Student: The target is a flavin reductase from Micromonospora: MPRYRPHVAARPSWRCRVCGVAWPCSPARLALLGEYRHDRTALLIYLGTLLHEAMTDLAGLSERASPPSRPGGREAPGELSHRFLTWAKARDS

The starting nanobody, numbered sequentially along its chain, is: EVQLVESGGGVVQPGGSLRLSCAASGFSISDSLLYWYRQAAGIERELIASILIFGITKYVDSVKGRFTISRDNSENTMYLQMNSLRAEDTGLYYCAAITLTLDRPGAEYWGQGTLVTVSS

Co-folded model of the target and the binder:
């Protein structure tokens, strides 16, 4: 049976084609967690690839998605990396 | 604690070479997206080189063919080899990492920067 994932990103905006909100939307996140339920590392690798593509696309728009405001910070999540990756954290054992 | 420390900056004549190092501690660079940025005075910080998933490297056009990003996972260190340096390469060079680990996916870490000055 073919897989069905209607909540995919539109390029170059990276908004969900169904919801119109910033991708990944809640339905997309749930679908991805289900699809990768046995391999969270593979999910993170896939999302890291998409993060790079989004960084490239959004830098081409007039929006300024800049790195953390303090250079030399030791720990500072960026807005785009947080959006793509942190929701996929594995639960603590 | 997590730390990125750049080294290898200095003063060099046009056409010269420098090798920057970025030593990581507190996390593994093998599980991270890795970046070099630079910032000249009065200009926003610019991404210049990256190591992506599966070791794919990317460069901005202004440094292609002159700069090479690499890493040594056993030393937990990333490098930037800079050849044929030009005056416009002058700036503060930062390394950065975005982790893909199961416990901290998307954590961003930055070094303090190392200064590169290209001047005659």
């Amino acid at each position: 049976m073919p897989r069905y994932r209607p909540h995919v990103a539109a390029r170059p905006s990276w908004r969900c084609r169904v919801c119109g909100v910033a991708w990944p939307c809640s339905p997309a996140r749930l679908a991805l967690l289900g699809e990768y339920r046995h391999d969270r590392t593979a999910l993170l690798i896939y999302l890291g690839t998409l993060l790079h593509e989004a960084m490239t696309d959004l830098a081409g728009l007039s929006e300024r998605a800049s790195p953390p405001s303090r250079p030399g910070g030791r720990e500072a999540p960026g807005e785009l990396s947080h959006r793509f990756l942190t929701w996929a954290k594995a639960r603590d054992s | 604690e997590v730390q990125l420390v750049e080294s290898g900056g200095g003063v060099v004549q046009p056409g010269g070479s420098l090798r920057l190092s970025c030593a990581a501690s507190g996390f593994s660079i093998s599980d991270s997206l890795l970046y070099w940025y630079r910032q000249a005075a009065g200009i926003e910080r610019e991404l210049i080189a990256s190591i992506l998933i599966f070791g794919i490297t990317k460069y901005v056009d202004s440094v292609k063919g002159r700069f090479t990003i690499s890493r040594d996972n056993s030393e937990n260190t990333m490098y930037l080899q800079m050849n044929s340096l030009r005056a416009e390469d002058t700036g503060l060079y930062y390394c950065a990492a975005i982790t893909l680990t199961l416990d901290r996916p998307g954590a961003e870490y930055w070094g303090q920067g190392t200064l590169v000055t290209v001047s005659s």

Where does it sit?

Tutor: On a mostly helical surface. Its CDR1 and CDR2 meet target Ile45, His52 and Met55, while CDR3 reaches from target Arg40 and Ala90 across Leu85 to Pro77. All structures and outcomes here are predictions, untested by experiment.

Student: Do Leu100Phe and Tyr109Lys, in CDR3, reduce affinity?

Tutor: Yes, predicted affinity falls. Leu100 rests against target Leu85, and Tyr109 grazes target Arg74. The variant cannot be placed reliably, and neither edit can be singled out. The start remains the parent, the design we build on.

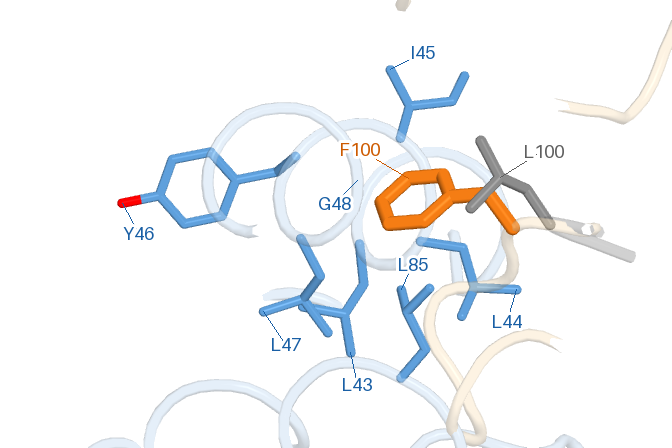
Leu100Phe overlaid on the parent's pose near target Leu44 and Leu85, with the old side chain gray, the new orange and target residues blue. Each close-up shows one of several predicted models, with close polar atoms joined by dashes; some don't hold up in repeat predictions, and the text doesn't count them.

Student: After Thr101Ser and Glu108Lys, also in CDR3, is binding more or less avid?

Tutor: Less avid, by prediction. Thr101 skims target Leu44, while Glu108 lies against target Pro77 and Gly78, hydrogen-bonding to the latter's backbone. No dependable pose emerges to show which edit hurts.

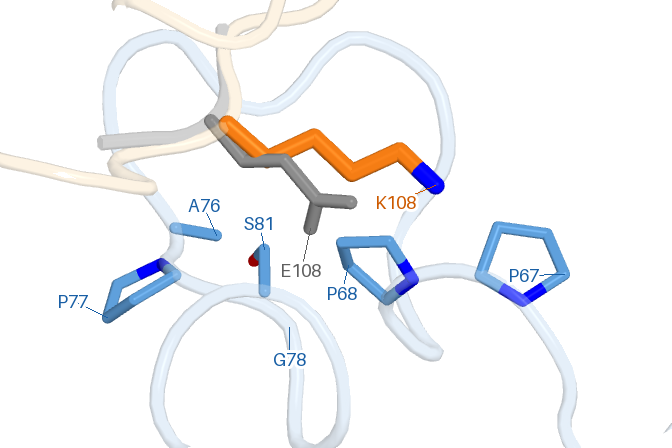
Glu108Lys overlaid on the parent's pose near target Pro77 and Gly78.

Student: How do Ile98Val and Gly106Asn in CDR3 change binding?

Tutor: They leave modelled binding about level, so the parent stays. The pose shifts, and residue 98 trades target Leu51 and Ser81 for Pro77 and Gly78. Gly106's backbone hydrogen bond to target Ser81 gives way to Asn106 bonds with Ser81 and Thr86. Binder Leu100 and Leu102 lose contacts, perhaps cancelling the gains.

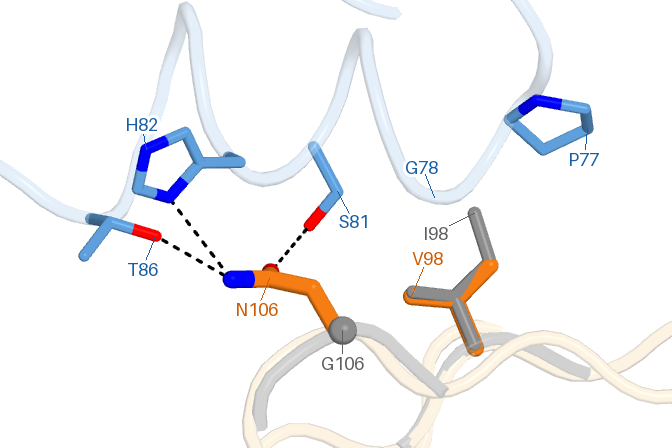
Gly106Asn and Ile98Val near target Pro77, Ser81 and Thr86, with the parent overlaid on the new pose.

Student: How does Pro105Ala, in the same loop, fare against the parent?

Tutor: It is predicted to fare better and becomes the parent. Proline touches target Leu44, Leu85 and Lys89; alanine keeps only Leu44, in a shifted pose. Removing the rigid ring may let CDR3 settle more comfortably.

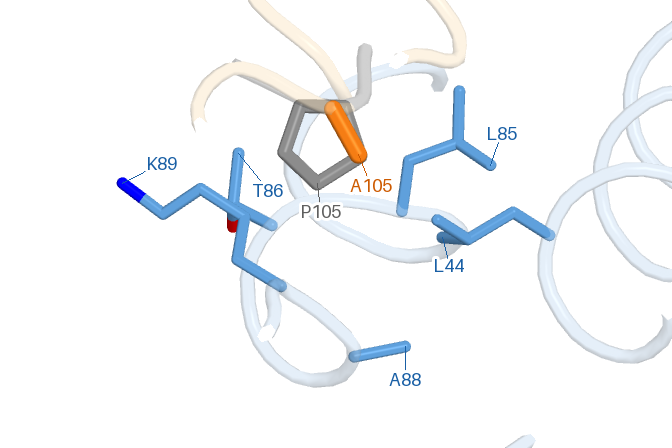
Pro105Ala beside target Leu44, Leu85 and Lys89.

Student: Do Lys58Tyr in CDR2 and Leu102Asn in CDR3 lower affinity?

Tutor: Yes, computed affinity drops sharply, with no trustworthy pose. Lys58 only brushes target His52, but Leu102 nestles against target Arg40, Thr41 and Ala90, with a hydrogen bond between its backbone and Ala90's. Disturbing that is a plausible cause, though the edits aren't separated.

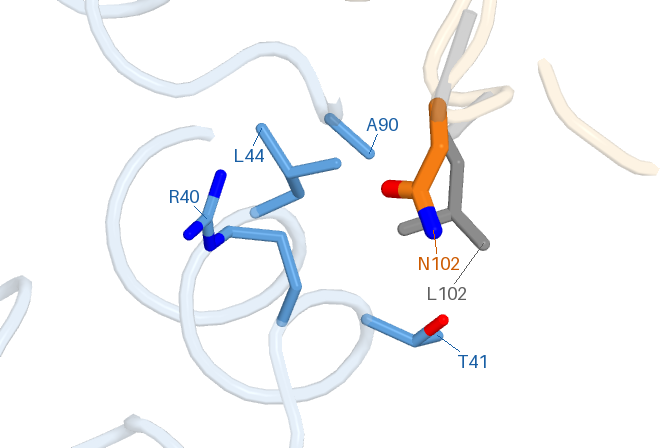
Leu102Asn overlaid on the parent's pose near target Arg40, Thr41 and Ala90.

Student: With Leu102Glu alone, is binding more or less avid?

Tutor: Far less avid, the prediction says, and the placement becomes uncertain. Target Arg40 might seem to invite an acid, but partly burying a charge in leucine's place may cost more than it returns.

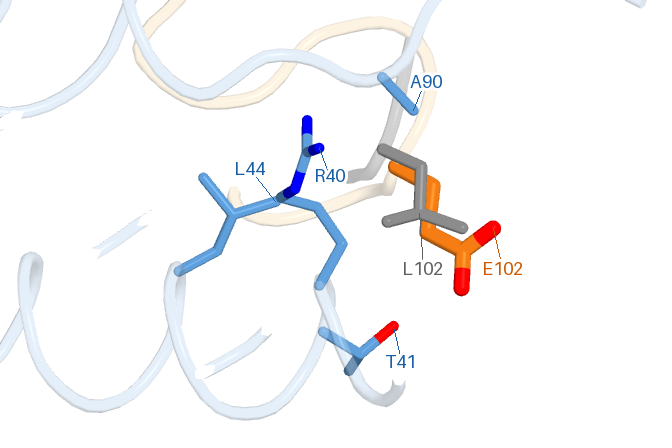
Leu102Glu overlaid on the parent's pose near target Arg40 and Leu44.

Student: What does Gly106Val do to binding?

Tutor: It severely erodes expected binding. Gly106 lightly touches target Ser81, Leu85 and Thr86, and valine yields no convincing pose. Since asparagine is tolerated alongside Ile98Val, the trouble may be branching next to the backbone more than size.

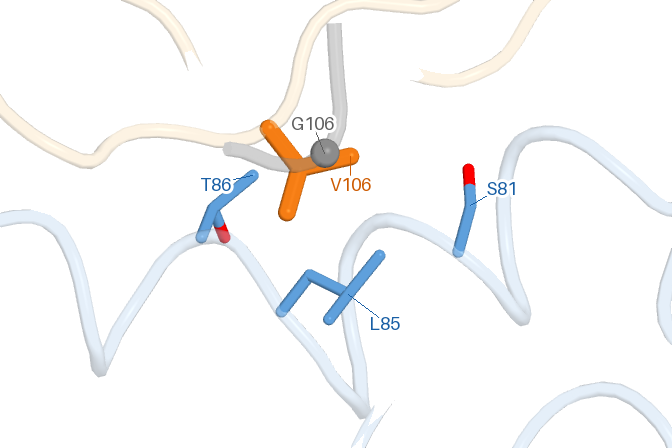
Gly106Val overlaid on the parent's pose near target Ser81, Leu85 and Thr86.

Student: How does Leu100Tyr compare with the parent?

Tutor: It is predicted to fare much worse. Leucine fits against target Leu85, whereas tyrosine leaves the pose unresolved. An aromatic ring may be too bulky here, which also fits the step containing Leu100Phe.

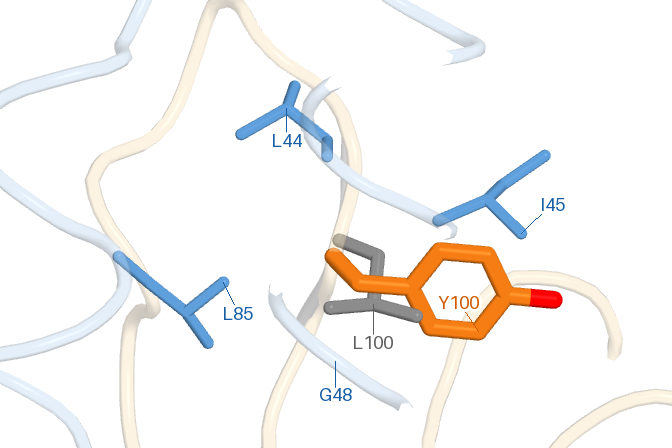
Leu100Tyr overlaid on the parent's pose near target Gly48 and Leu85.

Student: Do Ile56Lys in CDR2 and Glu108Leu in CDR3 reduce affinity?

Tutor: No, they greatly raise predicted affinity, and both carry forward. Ile56 has no steady partner, but Lys56 forms a salt bridge with target Glu53. Leu108 gives up glutamate's hydrogen bonds to target Gly78 and Ser81 yet stays against Pro77, whose ring suits a nonpolar neighbour. Binder Ser50 and Lys58 also engage target His52, and binder Phe54 reaches target Ile45. Neither edit can take sole credit.

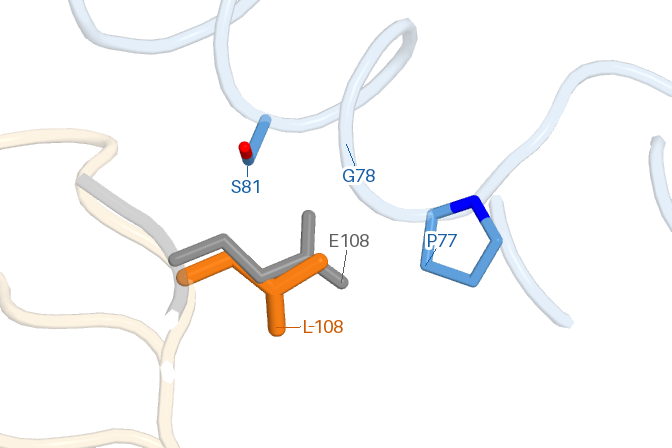
Glu108Leu beside target Pro77, Gly78 and Ser81.

Student: After Ser50Gly in CDR2, does it bind more or less avidly?

Tutor: More avidly, as modelled, so the edit is kept. Serine's hydrogen bond to target His52 goes, and glycine hardly reaches that residue. However, binder Tyr35 now bonds to the histidine, and binder Lys58 meets target Glu53. The freed space may allow a better arrangement.

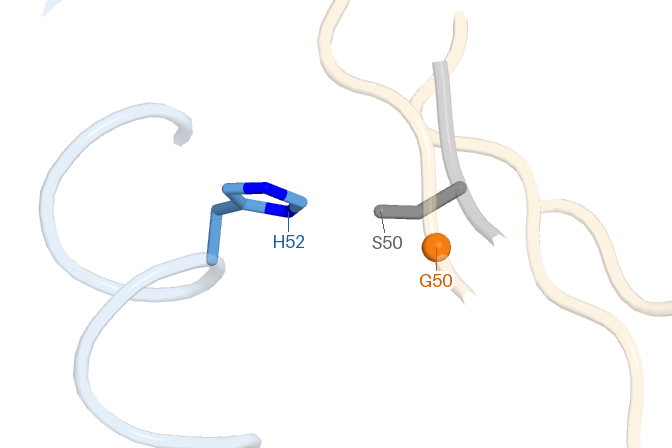
Ser50Gly beside target His52.

Student: How does Leu52Asn in CDR2 change binding?

Tutor: It boosts computed binding and joins the parent. Leucine contacts target Thr49 and His52; asparagine retains only the histidine. Meanwhile binder Phe54 gains target Thr49, and binder Leu47 gains target Thr56. A smaller, polar residue may let its neighbours close in.

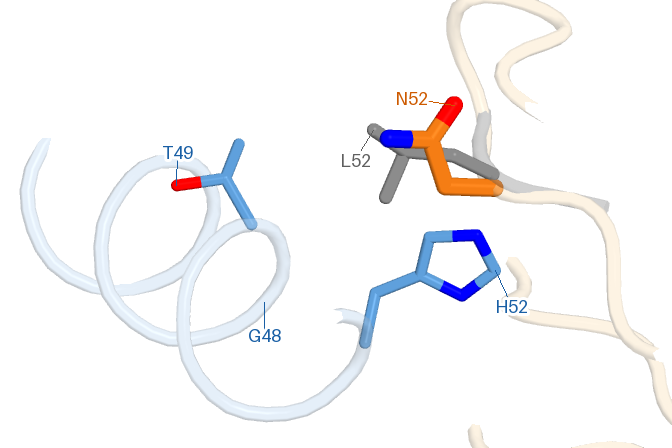
Leu52Asn beside target Gly48, Thr49 and His52.

Student: How does Leu102Val fare?

Tutor: About equally in the prediction, so leucine stays. Valine keeps the contacts with target Arg40 and Thr41 and the backbone bond to Ala90, and adds Leu44. A shorter nonpolar side chain apparently suffices.

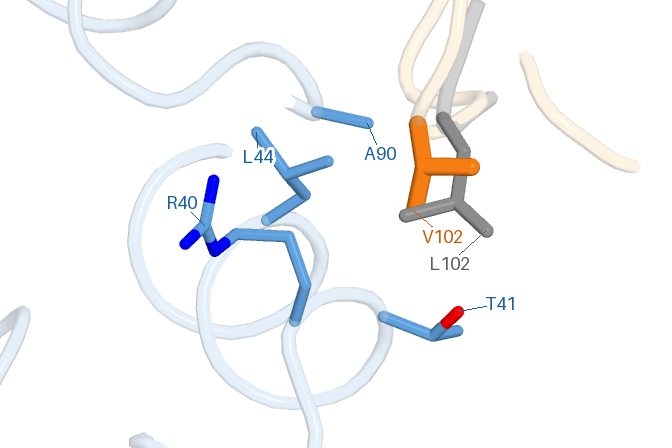
Leu102Val beside target Arg40, Thr41, Leu44 and Ala90.

Student: Do Leu102Glu and Leu108Val together reduce affinity?

Tutor: Yes, they are expected to reduce it. Glu102 preserves leucine's contacts and even hydrogen-bonds to target Thr41, while Val108 only skims the target Pro77 that Leu108 rests on. The charge is suspect, given its earlier result alone, but looser packing at 108 may contribute.

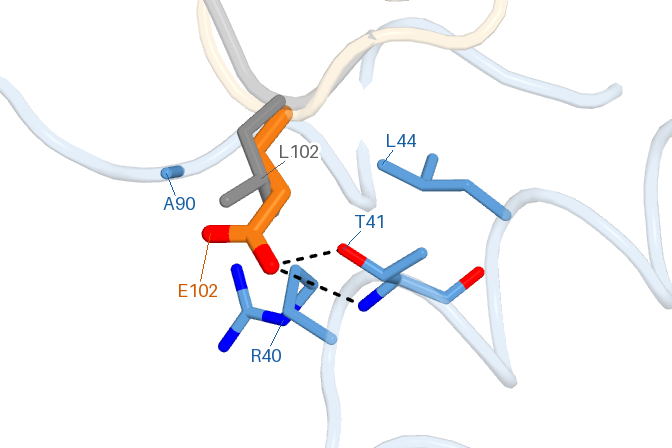
Leu102Glu beside target Arg40, Thr41, Leu44 and Ala90.

Student: After Tyr59Arg in CDR2, is binding more or less avid?

Tutor: Apparently neither; predicted binding looks unchanged, and the parent stands. Tyrosine just grazes target Thr56 and arginine finds no lasting partner, so the position seems peripheral.

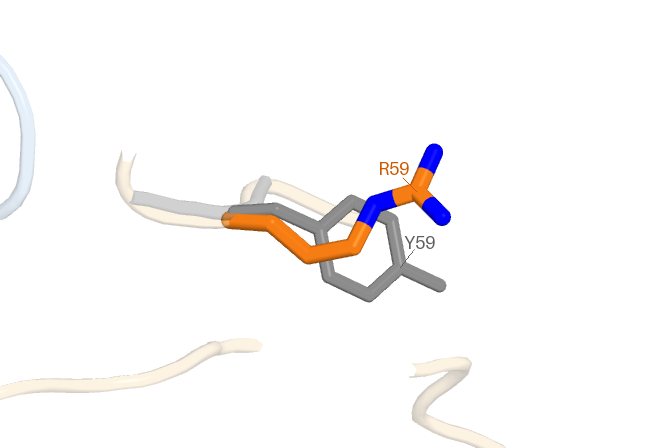
Tyr59Arg, with no target residue close enough to draw.

Student: What does Leu102Thr do to binding?

Tutor: It leaves modelled binding much as it is and isn't adopted. Like valine, threonine retains target Arg40, Thr41 and the Ala90 backbone bond while adding Leu44. Some polarity seems acceptable in a compact, uncharged residue.

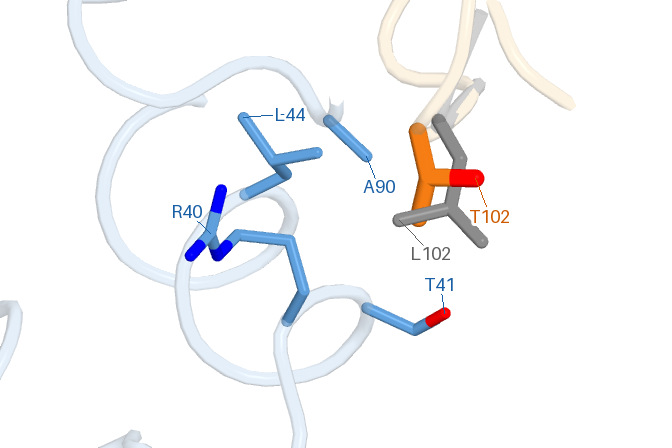
Leu102Thr beside target Arg40, Thr41, Leu44 and Ala90.

Student: How does Asn52Gly compare with the parent?

Tutor: It fares far worse, by prediction. Asparagine leans on target His52, and with glycine no clear pose remains. Removing the side chain may leave a gap or make CDR2 too flexible.

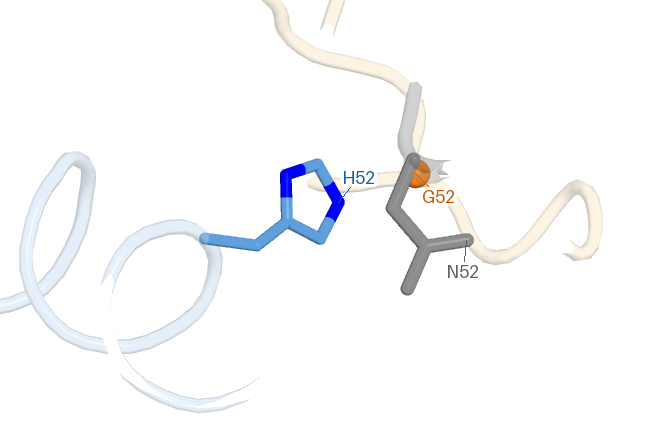
Asn52Gly overlaid on the parent's pose near target His52.

Student: Does Leu108Ile lower affinity?

Tutor: No, computed affinity holds about steady, and leucine is retained. Isoleucine still covers target Pro77 and adds Gly78, suggesting that either isomer suits this patch.

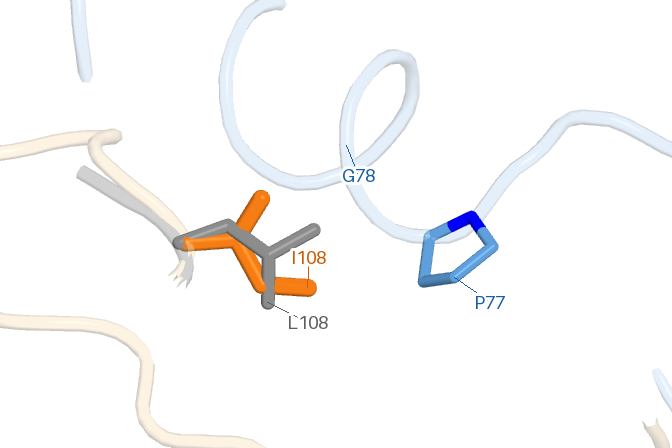
Leu108Ile beside target Pro77 and Gly78.

Student: With Ile51Thr in CDR2, is binding more or less avid?

Tutor: Neither, as modelled, so the parent is unchanged. Both residues scarcely reach target His52, and a new contact between binder Leu102 and target Ala90 brings no evident benefit.

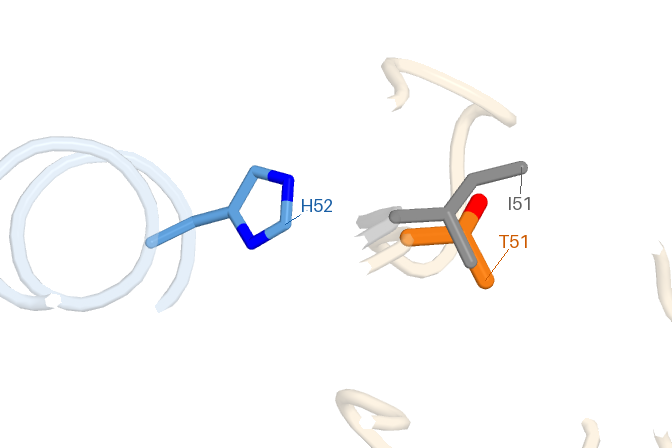
Ile51Thr beside target His52.

Student: Which design is best overall?

Tutor: The one carrying Ser50Gly, Leu52Asn, Ile56Lys, Pro105Ala and Glu108Leu, which has a confidently modelled interface and is predicted to bind far better than the start: EVQLVESGGGVVQPGGSLRLSCAASGFSISDSLLYWYRQAAGIERELIAGINIFGKTKYVDSVKGRFTISRDNSENTMYLQMNSLRAEDTGLYYCAAITLTLDRAGALYWGQGTLVTVSS

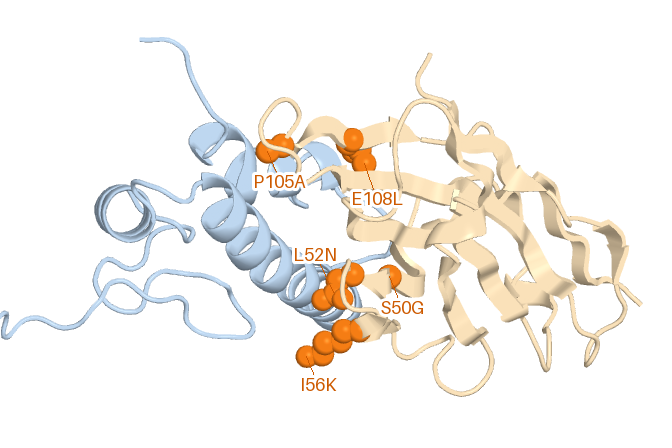
The whole final complex, with the target pale blue, the binder pale orange and side chains that differ from the start as orange spheres.

Student: What does this target want from a binder?

Tutor: Around target His52, the predictions favor binder Tyr35 as a hydrogen-bond partner, glycine at 50 and asparagine at 52. Binder Lys56 and Lys58 supply positive charges that pair with target Glu53, while binder Ile53 and Phe54 cover target Ile45.

In CDR3, they favor moderately sized, mostly nonpolar side chains: Leu100 against target Leu85, Ala105 against target Leu44, and leucine or isoleucine at 108 against target Pro77. Position 102 takes leucine, valine or threonine, each keeping the backbone bond to target Ala90. They argue against tyrosine, and possibly other aromatics, at 100, glutamate at 102, valine in place of Gly106, and glycine at 52.